Researcher: A cysteine sits among leucines and glutamates on the helical face of our target, a phage regulatory CII family protein from the Pseudomonas syringae group.

Target sequence: MEAFLDACQATVKENEPKALAAKMGLSHVSLLQRANPDNDAHHLTIEHLFGLMLHTGDHRPLQVLARELGFEVVARVPQKPISLNQALLHLSSEMAEVTLEVCRALEDGRVCQTEKASISREIGHTRQKLDLLEESVKVA

Starting binder: NDDDDDERDEELLELLAALLRTIDRNIRIVKRSMRDNDDDDDDDAEDDARLLAALKRMRERALEIAARIRARR

A model of the two together, with the target as the first chain:
């Protein structure tokens, strides 16, 4: 909870808080009070949390909240649809990359932190190719 | 131990063999796509070139891993 509230305050303070407050329909003072974790009288609402991230493009509060609860957040990149054959080709090729990274790690006998990071990155790329296929199916 | 290592190595070689078949198939598909594109200036041609380069690098890395496993046997 504390790390999450600190992330909310940091996001407010680092992204031009006077202009941000105007975009959120709040006074500058009200936004700072609500973002202050030590303020017992004023809090961010859920709608404020969404607006904060929407208007800044800074998603640290979401990422910290997810990690505190044992989850990881990956940005969903908007995918321009392509032919189904090309979508499958990209997905198949990215799955091959994941397989290769795991095989490399298993060949070493232990999965170190560098290898965990590399595998996680390729898993993220695979999710992006699944999103691409999903979008491409919608318009096929 | 040696028995567990041998079983793991055999399974890794089988996985790498299947992986190489997939990579080689995808290389053929990309090369066909590149021949079928008469426009060489669009995003599709550049995307095909990047994917081909990545597939070739994956192929080389897979062969290197397989060679290291075989050298242990």
């Amino acid at each position: 909870m504390e790390a999450f509230l600190d992330a909310c305050q940091a996001t407010v303070k680092e992204n031009e808080p006077k202009a941000l407050a105007a975009k959120m329909g709040l006074s500058h003072v009200s936004l700072l009070q609500r973002a202050n974790p030590d303020n017992d009288a004023h809090h961010l609402t859920i709608e404020h949390l969404f607006g904060l991230m929407l208007h800044t493009g800074d998603h640290r509060p979401l990422q910290v909240l997810a990690r505190e609860l044992g989850f990881e957040v990956v940005a969903r990149v908007p995918q321009k649809p392509i032919s189904l054959n090309q979508a499958l080709l990209h997905l198949s090729s990215e799955m091959a990359e994941v397989t290769l990274e795991v095989c490399r790690a298993l060949e070493d006998g232990r999965v170190c932190q560098t290898e965990k990071a590399s595998i996680s990155r390729e898993i993220g790329h695979t999710r992006q190719k699944l999103d691409l296929l999903e979008e491409s199916v919608k318009v096929a | 131990n040696d028995d567990d290592d041998d079983e793991r190595d055999e399974e890794l070689l089988e996985l790498l063999a299947a992986l190489l078949r997939t990579i080689d198939r995808n290389i053929r598909i990309v090369k066909r796509s590149m021949r079928d594109n008469d426009d060489d200036d669009d995003d599709d041609a550049e995307d095909d070139a990047r994917l081909l380069a990545a597939l070739k690098r994956m192929r080389e890395r897979a062969l290197e891993i397989a060679a290291r496993i075989r050298a242990r046997r």

Modeller: All structures and binding outcomes here are computed, and none has been measured. Each variant is compared with the reference, the best design so far.

Researcher: Is binding preserved, improved or reduced following N26L/R61A/A62F/I65F in the binder?

Modeller: Sharply reduced, by prediction, with no reliable placement. Binder N26 had hydrogen-bonded to target S92 and S93, and R61 paired with target E97 and E101. Losing these while adding bulky rings near target L100 and R104 may be too disruptive.

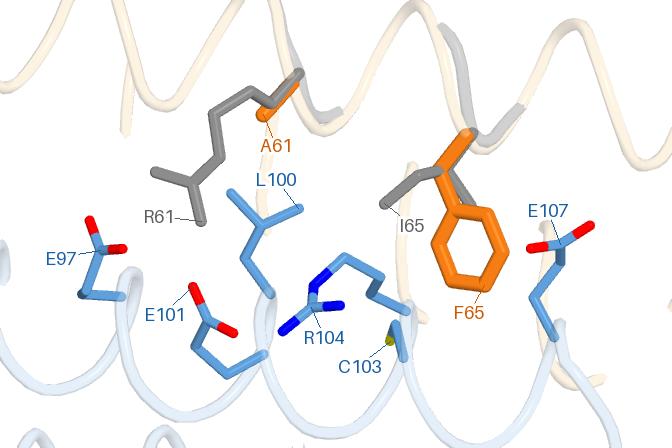
R61A and I65F overlaid on the earlier pose near target E97, L100 and R104, with old side chains gray, new ones orange and target residues blue. In every panel, a dashed line is a polar contact in that particular model; a bond that most other predictions lack is treated as absent in the text.

Researcher: If you tried N26D/K56Q/M58K/R61V, what would you anticipate?

Modeller: A predicted improvement, giving a new reference. Binder D26 keeps the S92 bond, while Q56 makes no lasting contact. Like the methionine, K58 lies against target L100, but its charged tip adds bonds to S93 and E97. V61 also meets L100, without arginine's positive charge beside target R104. Any of these could contribute.

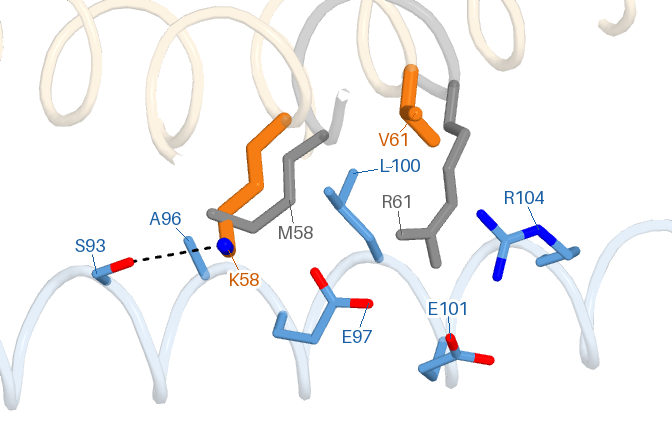
M58K and R61V near target S93, E97, L100 and R104.

Researcher: Does I29T/L51I improve binding, or is it a liability?

Modeller: Neither; it's predicted to be neutral, so the reference stays. Both binder positions still rest against target L89, and 51 against H90, suggesting some tolerance of shape here.

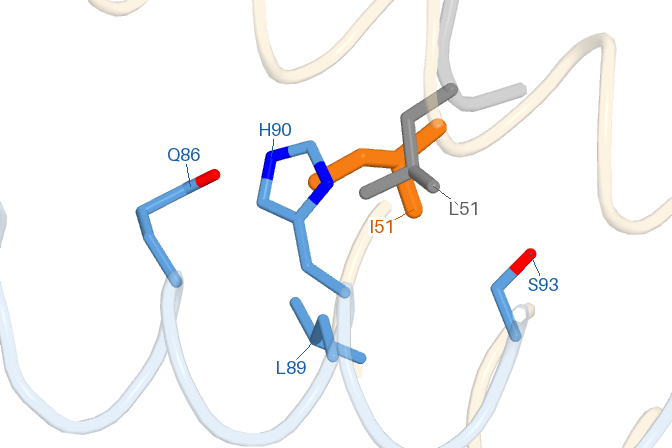
L51I beside target L89 and H90.

Researcher: Does binding get worse or better with L15I/V30T?

Modeller: Better, the predictions say, and both mutations carry forward. Binder I15, in the first helix, grazes target T99 and C103, where leucine had no lasting contact. T30 touches L89 less than valine did. These small shifts don't clearly explain the gain.

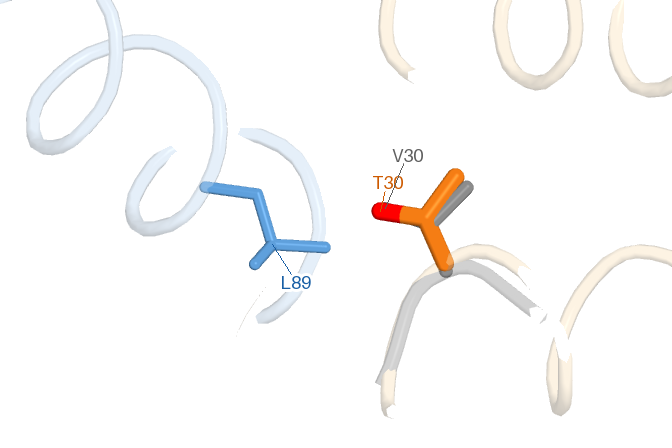
V30T beside target L89.

Researcher: Is binding preserved following L19H/R68A?

Modeller: It's predicted to fall steeply, with no dependable pose. Binder L19 nestled among target A96, T99 and L100, a largely nonpolar patch that probably suits histidine poorly. Alanine also cannot make R68's salt bridge to target E107.

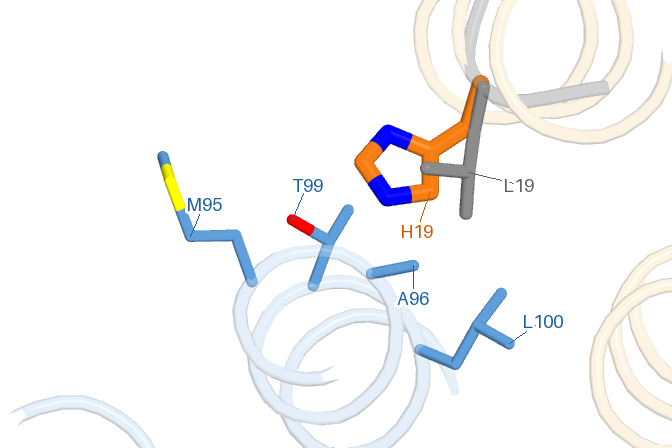
L19H among target A96, T99 and L100.

Researcher: What would you anticipate from D26S/L51K/A62M/R68H?

Modeller: A large predicted decline, leaving the pose uncertain. Lysine puts a charge where binder L51 covered target L89 and H90, and methionine adds bulk beside L100. The shorter S26 and H68 may also miss target S92 and E107.

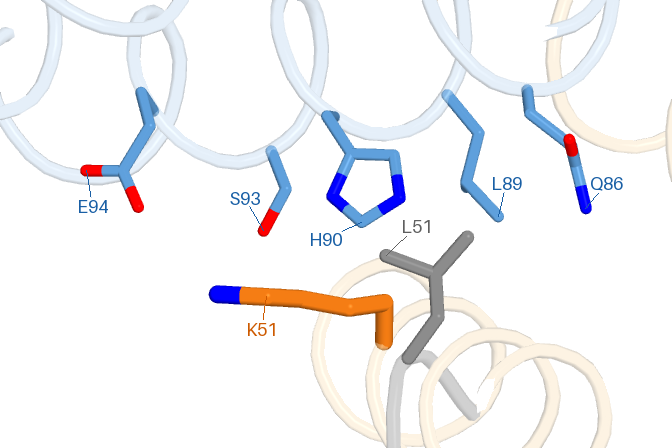
L51K near target L89, H90 and E94.

Researcher: Does L19F/D48S/A54Y/K58R help, or is it a liability?

Modeller: It's a severe liability in the model, which finds no convincing pose. Larger side chains at binder 19, 54 and 58 may crowd the target from S93 to L100, and serine may miss D48's hydrogen bond to target Q86.

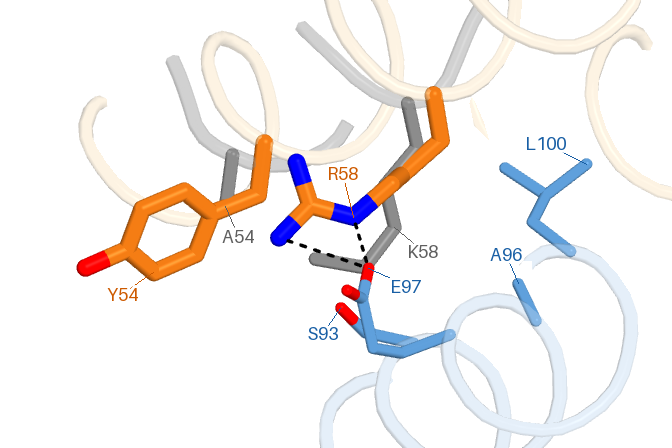
K58R and A54Y near target S93, E97 and L100.

Researcher: Is binding worse or better with R8A/I23V?

Modeller: Worse, by prediction. Binder R8 brushed target L106 and G109, which alanine no longer does, and V23 only skims the A96 that isoleucine covered. Such a small target residue probably needs a partner with reach.

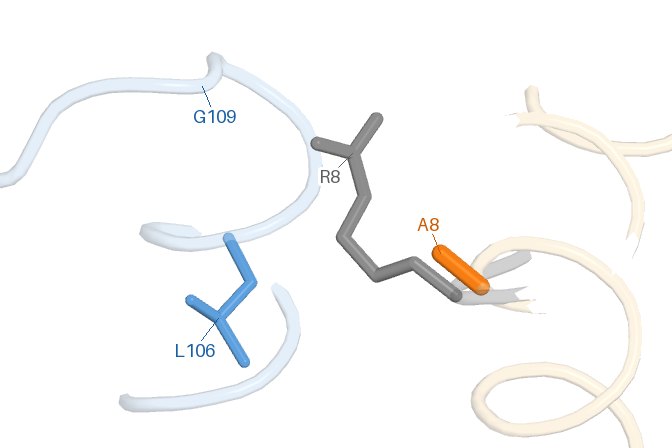
R8A near target L106 and G109.

Researcher: Is binding preserved, improved or reduced following L19I/D47P/L51V/K58L?

Modeller: Greatly reduced, the model suggests. Binder I19 loses target L100, while P47 and V51 both lose H90, and proline may distort the second helix. L58 still packs but cannot form lysine's bonds to S93 and E97.

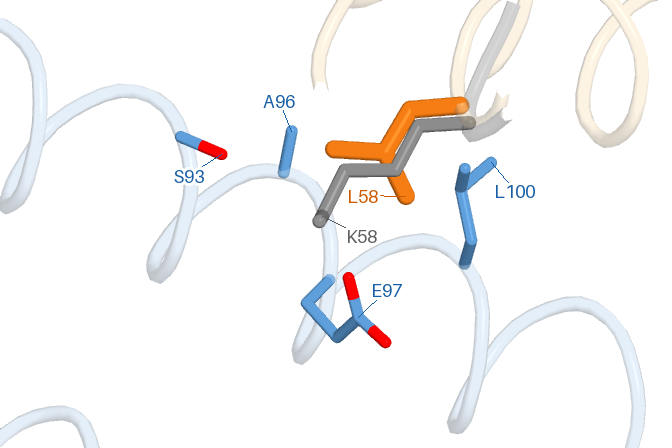
K58L beside target S93, E97 and L100.

Researcher: What would you expect from D44V/D48N?

Modeller: A predicted improvement, which becomes the reference. Binder 44 has no lasting contact before or after, and N48 bonds to target Q86 as aspartate did. Contacts don't explain this, though shedding negative charge from an acidic stretch of the binder may help.

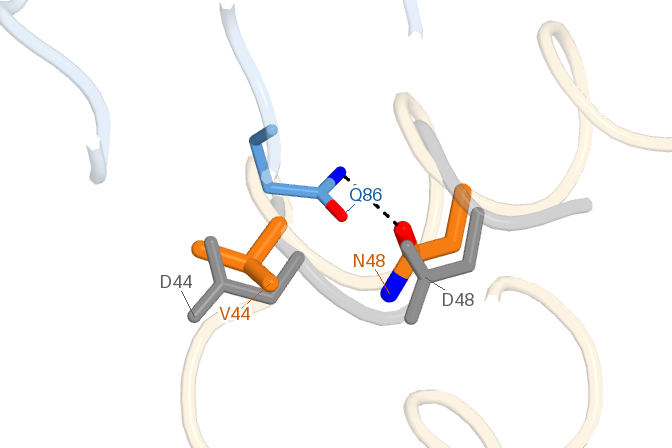
D48N and D44V near target Q86.

Researcher: Does L16T/T22Q/I29M/R68G improve binding, or is it a liability?

Modeller: It's a predicted liability. Binder T16 only grazes the target C103 that leucine covered, and G68 gives up the E107 salt bridge. Q22 and M29 keep similar contacts, and a new bond from binder S33 to Q86 apparently doesn't compensate.

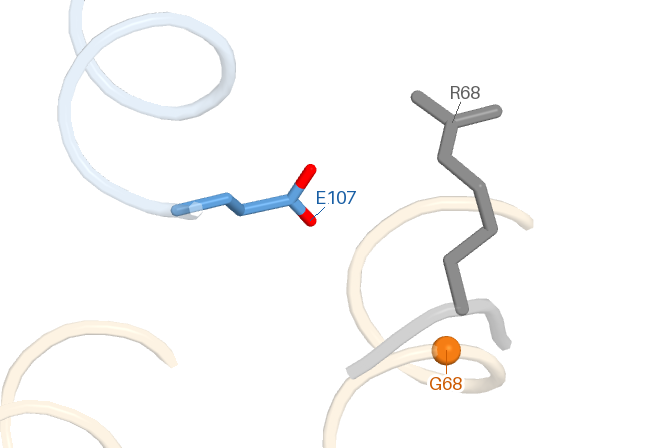
R68G opposite target E107.

Researcher: Does binding get worse or better with T22N/D43Q/N48S/V61I?

Modeller: Worse, in the prediction. Binder S48 loses the hydrogen bond to target Q86, and N22 loses a faint touch on S92. I61 still meets L100, and position 43 stays out of contact. The small losses may add up.

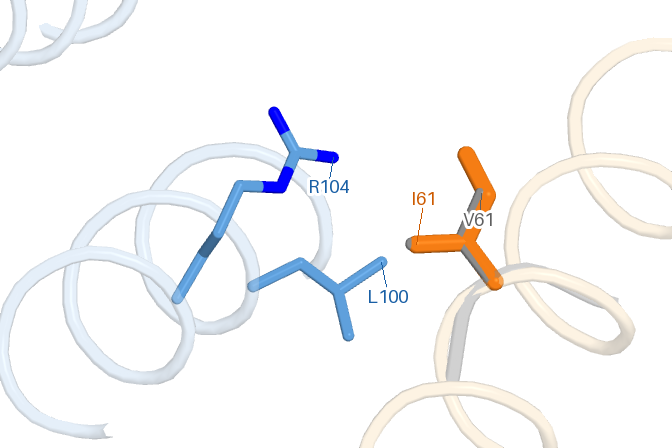
V61I beside target L100 and R104.

Researcher: Is binding preserved following L12T/D26F/K58Y/A62S?

Modeller: It's predicted to drop drastically, with no trustworthy pose. Threonine offers less nonpolar surface to target C103 and L106. Rings replace the binder's partners for S92 and E97, plausibly crowding the interface, while S62 adds polarity beside L100.

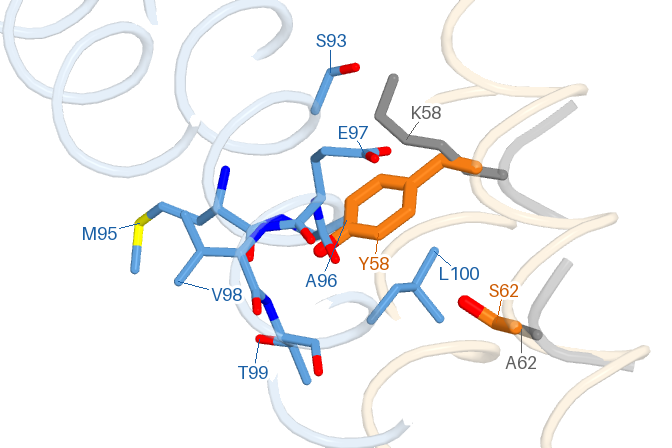
K58Y and A62S overlaid on the earlier pose near target S93, E97 and L100.

Researcher: If you tried E10R/I29T/N48L/L51I, what would you anticipate?

Modeller: A predicted improvement, and the new reference. Binder L48 trades the Q86 hydrogen bond for light contact with target Q86 and L89, while R10 makes no lasting contact. Binder S33 gains a bond to N85, and D47 settles against H90. T29 and I51 keep their contacts and were neutral as an earlier pair, hinting that E10R or N48L matters.

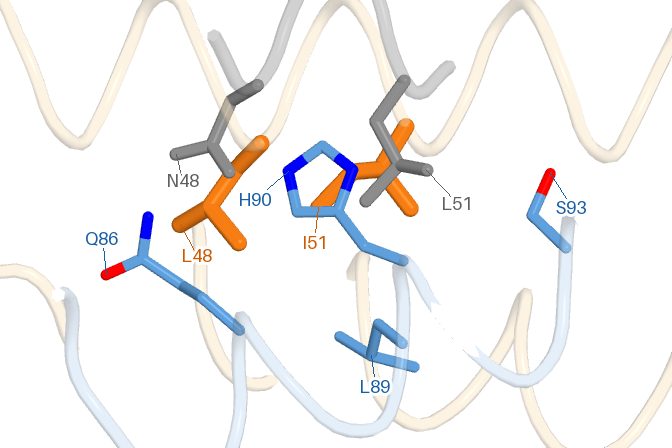
L51I and N48L near target Q86, L89 and H90.

Researcher: Does I15V/I23E help, or is it a liability?

Modeller: It's a liability, by prediction. Binder V15 still brushes target T99 and C103, but E23 only skims S92 and A96. As with valine there, weaker packing on A96 is a plausible cause.

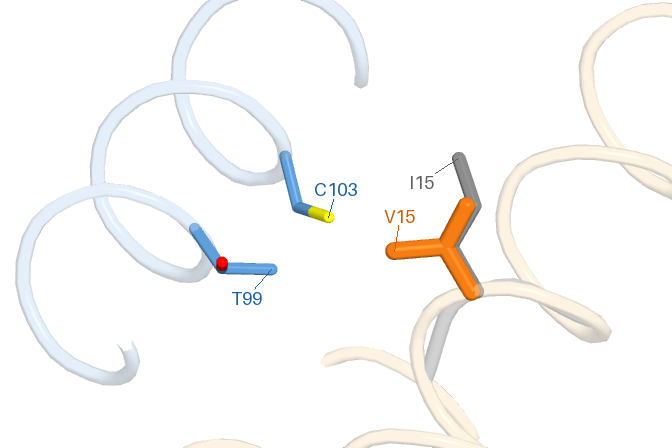
I15V near target T99 and C103.

Researcher: Is binding worse or better with L19F/I69V?

Modeller: Much worse, the model predicts. Binder 69 still grazes target E107, and F19 retains leucine's partners. However, binder I23 leaves A96, and D26 leaves L89 and S92, suggesting that the ring levers the first helix away.

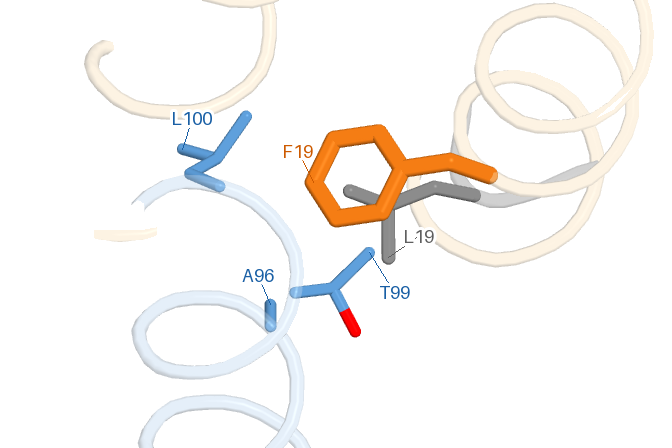
L19F among target A96, T99 and L100.

Researcher: Which design comes out best, and what does this target want?

Modeller: The reference reached with E10R/I29T/N48L/L51I, predicted to bind far better than the start: NDDDDDERDRELLEILAALLRTIDRDIRTTKRSMRDNDDDDDDVAEDLARILAALQRKREVALEIAARIRARR

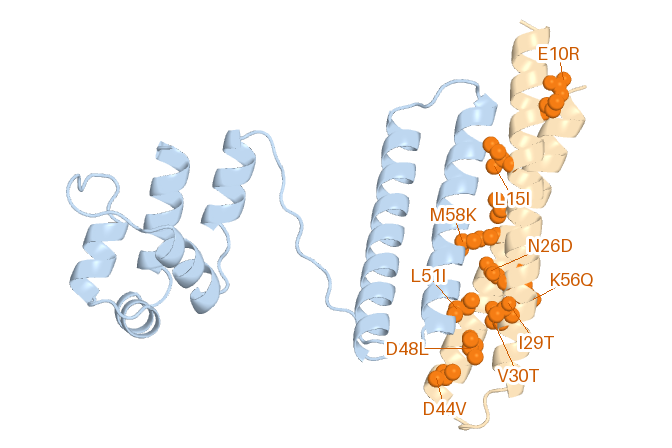
The final complex, with the target pale blue, the binder pale orange and side chains differing from the start as orange spheres.

Modeller: The predictions favor aliphatic side chains along the target's helical face: binder L12 and L16 on C103, L19 among A96, T99 and L100, I23 on A96, V61 on L100, and leucine or isoleucine at 51 on L89 and H90. Every variant replacing L19 fares far worse, though none changes it alone.

Around that core, they favor polar partners: binder D26 for target S92, D47 for H90, K58 for S93 and E97, and R68 for E107. Positions 29 and 48 accept both polar and nonpolar residues. They disfavor aromatic rings in the middle of the interface, smaller or charged replacements for the nonpolar core, and losing those polar partners. Because mutations come in groups, each single preference remains an inference.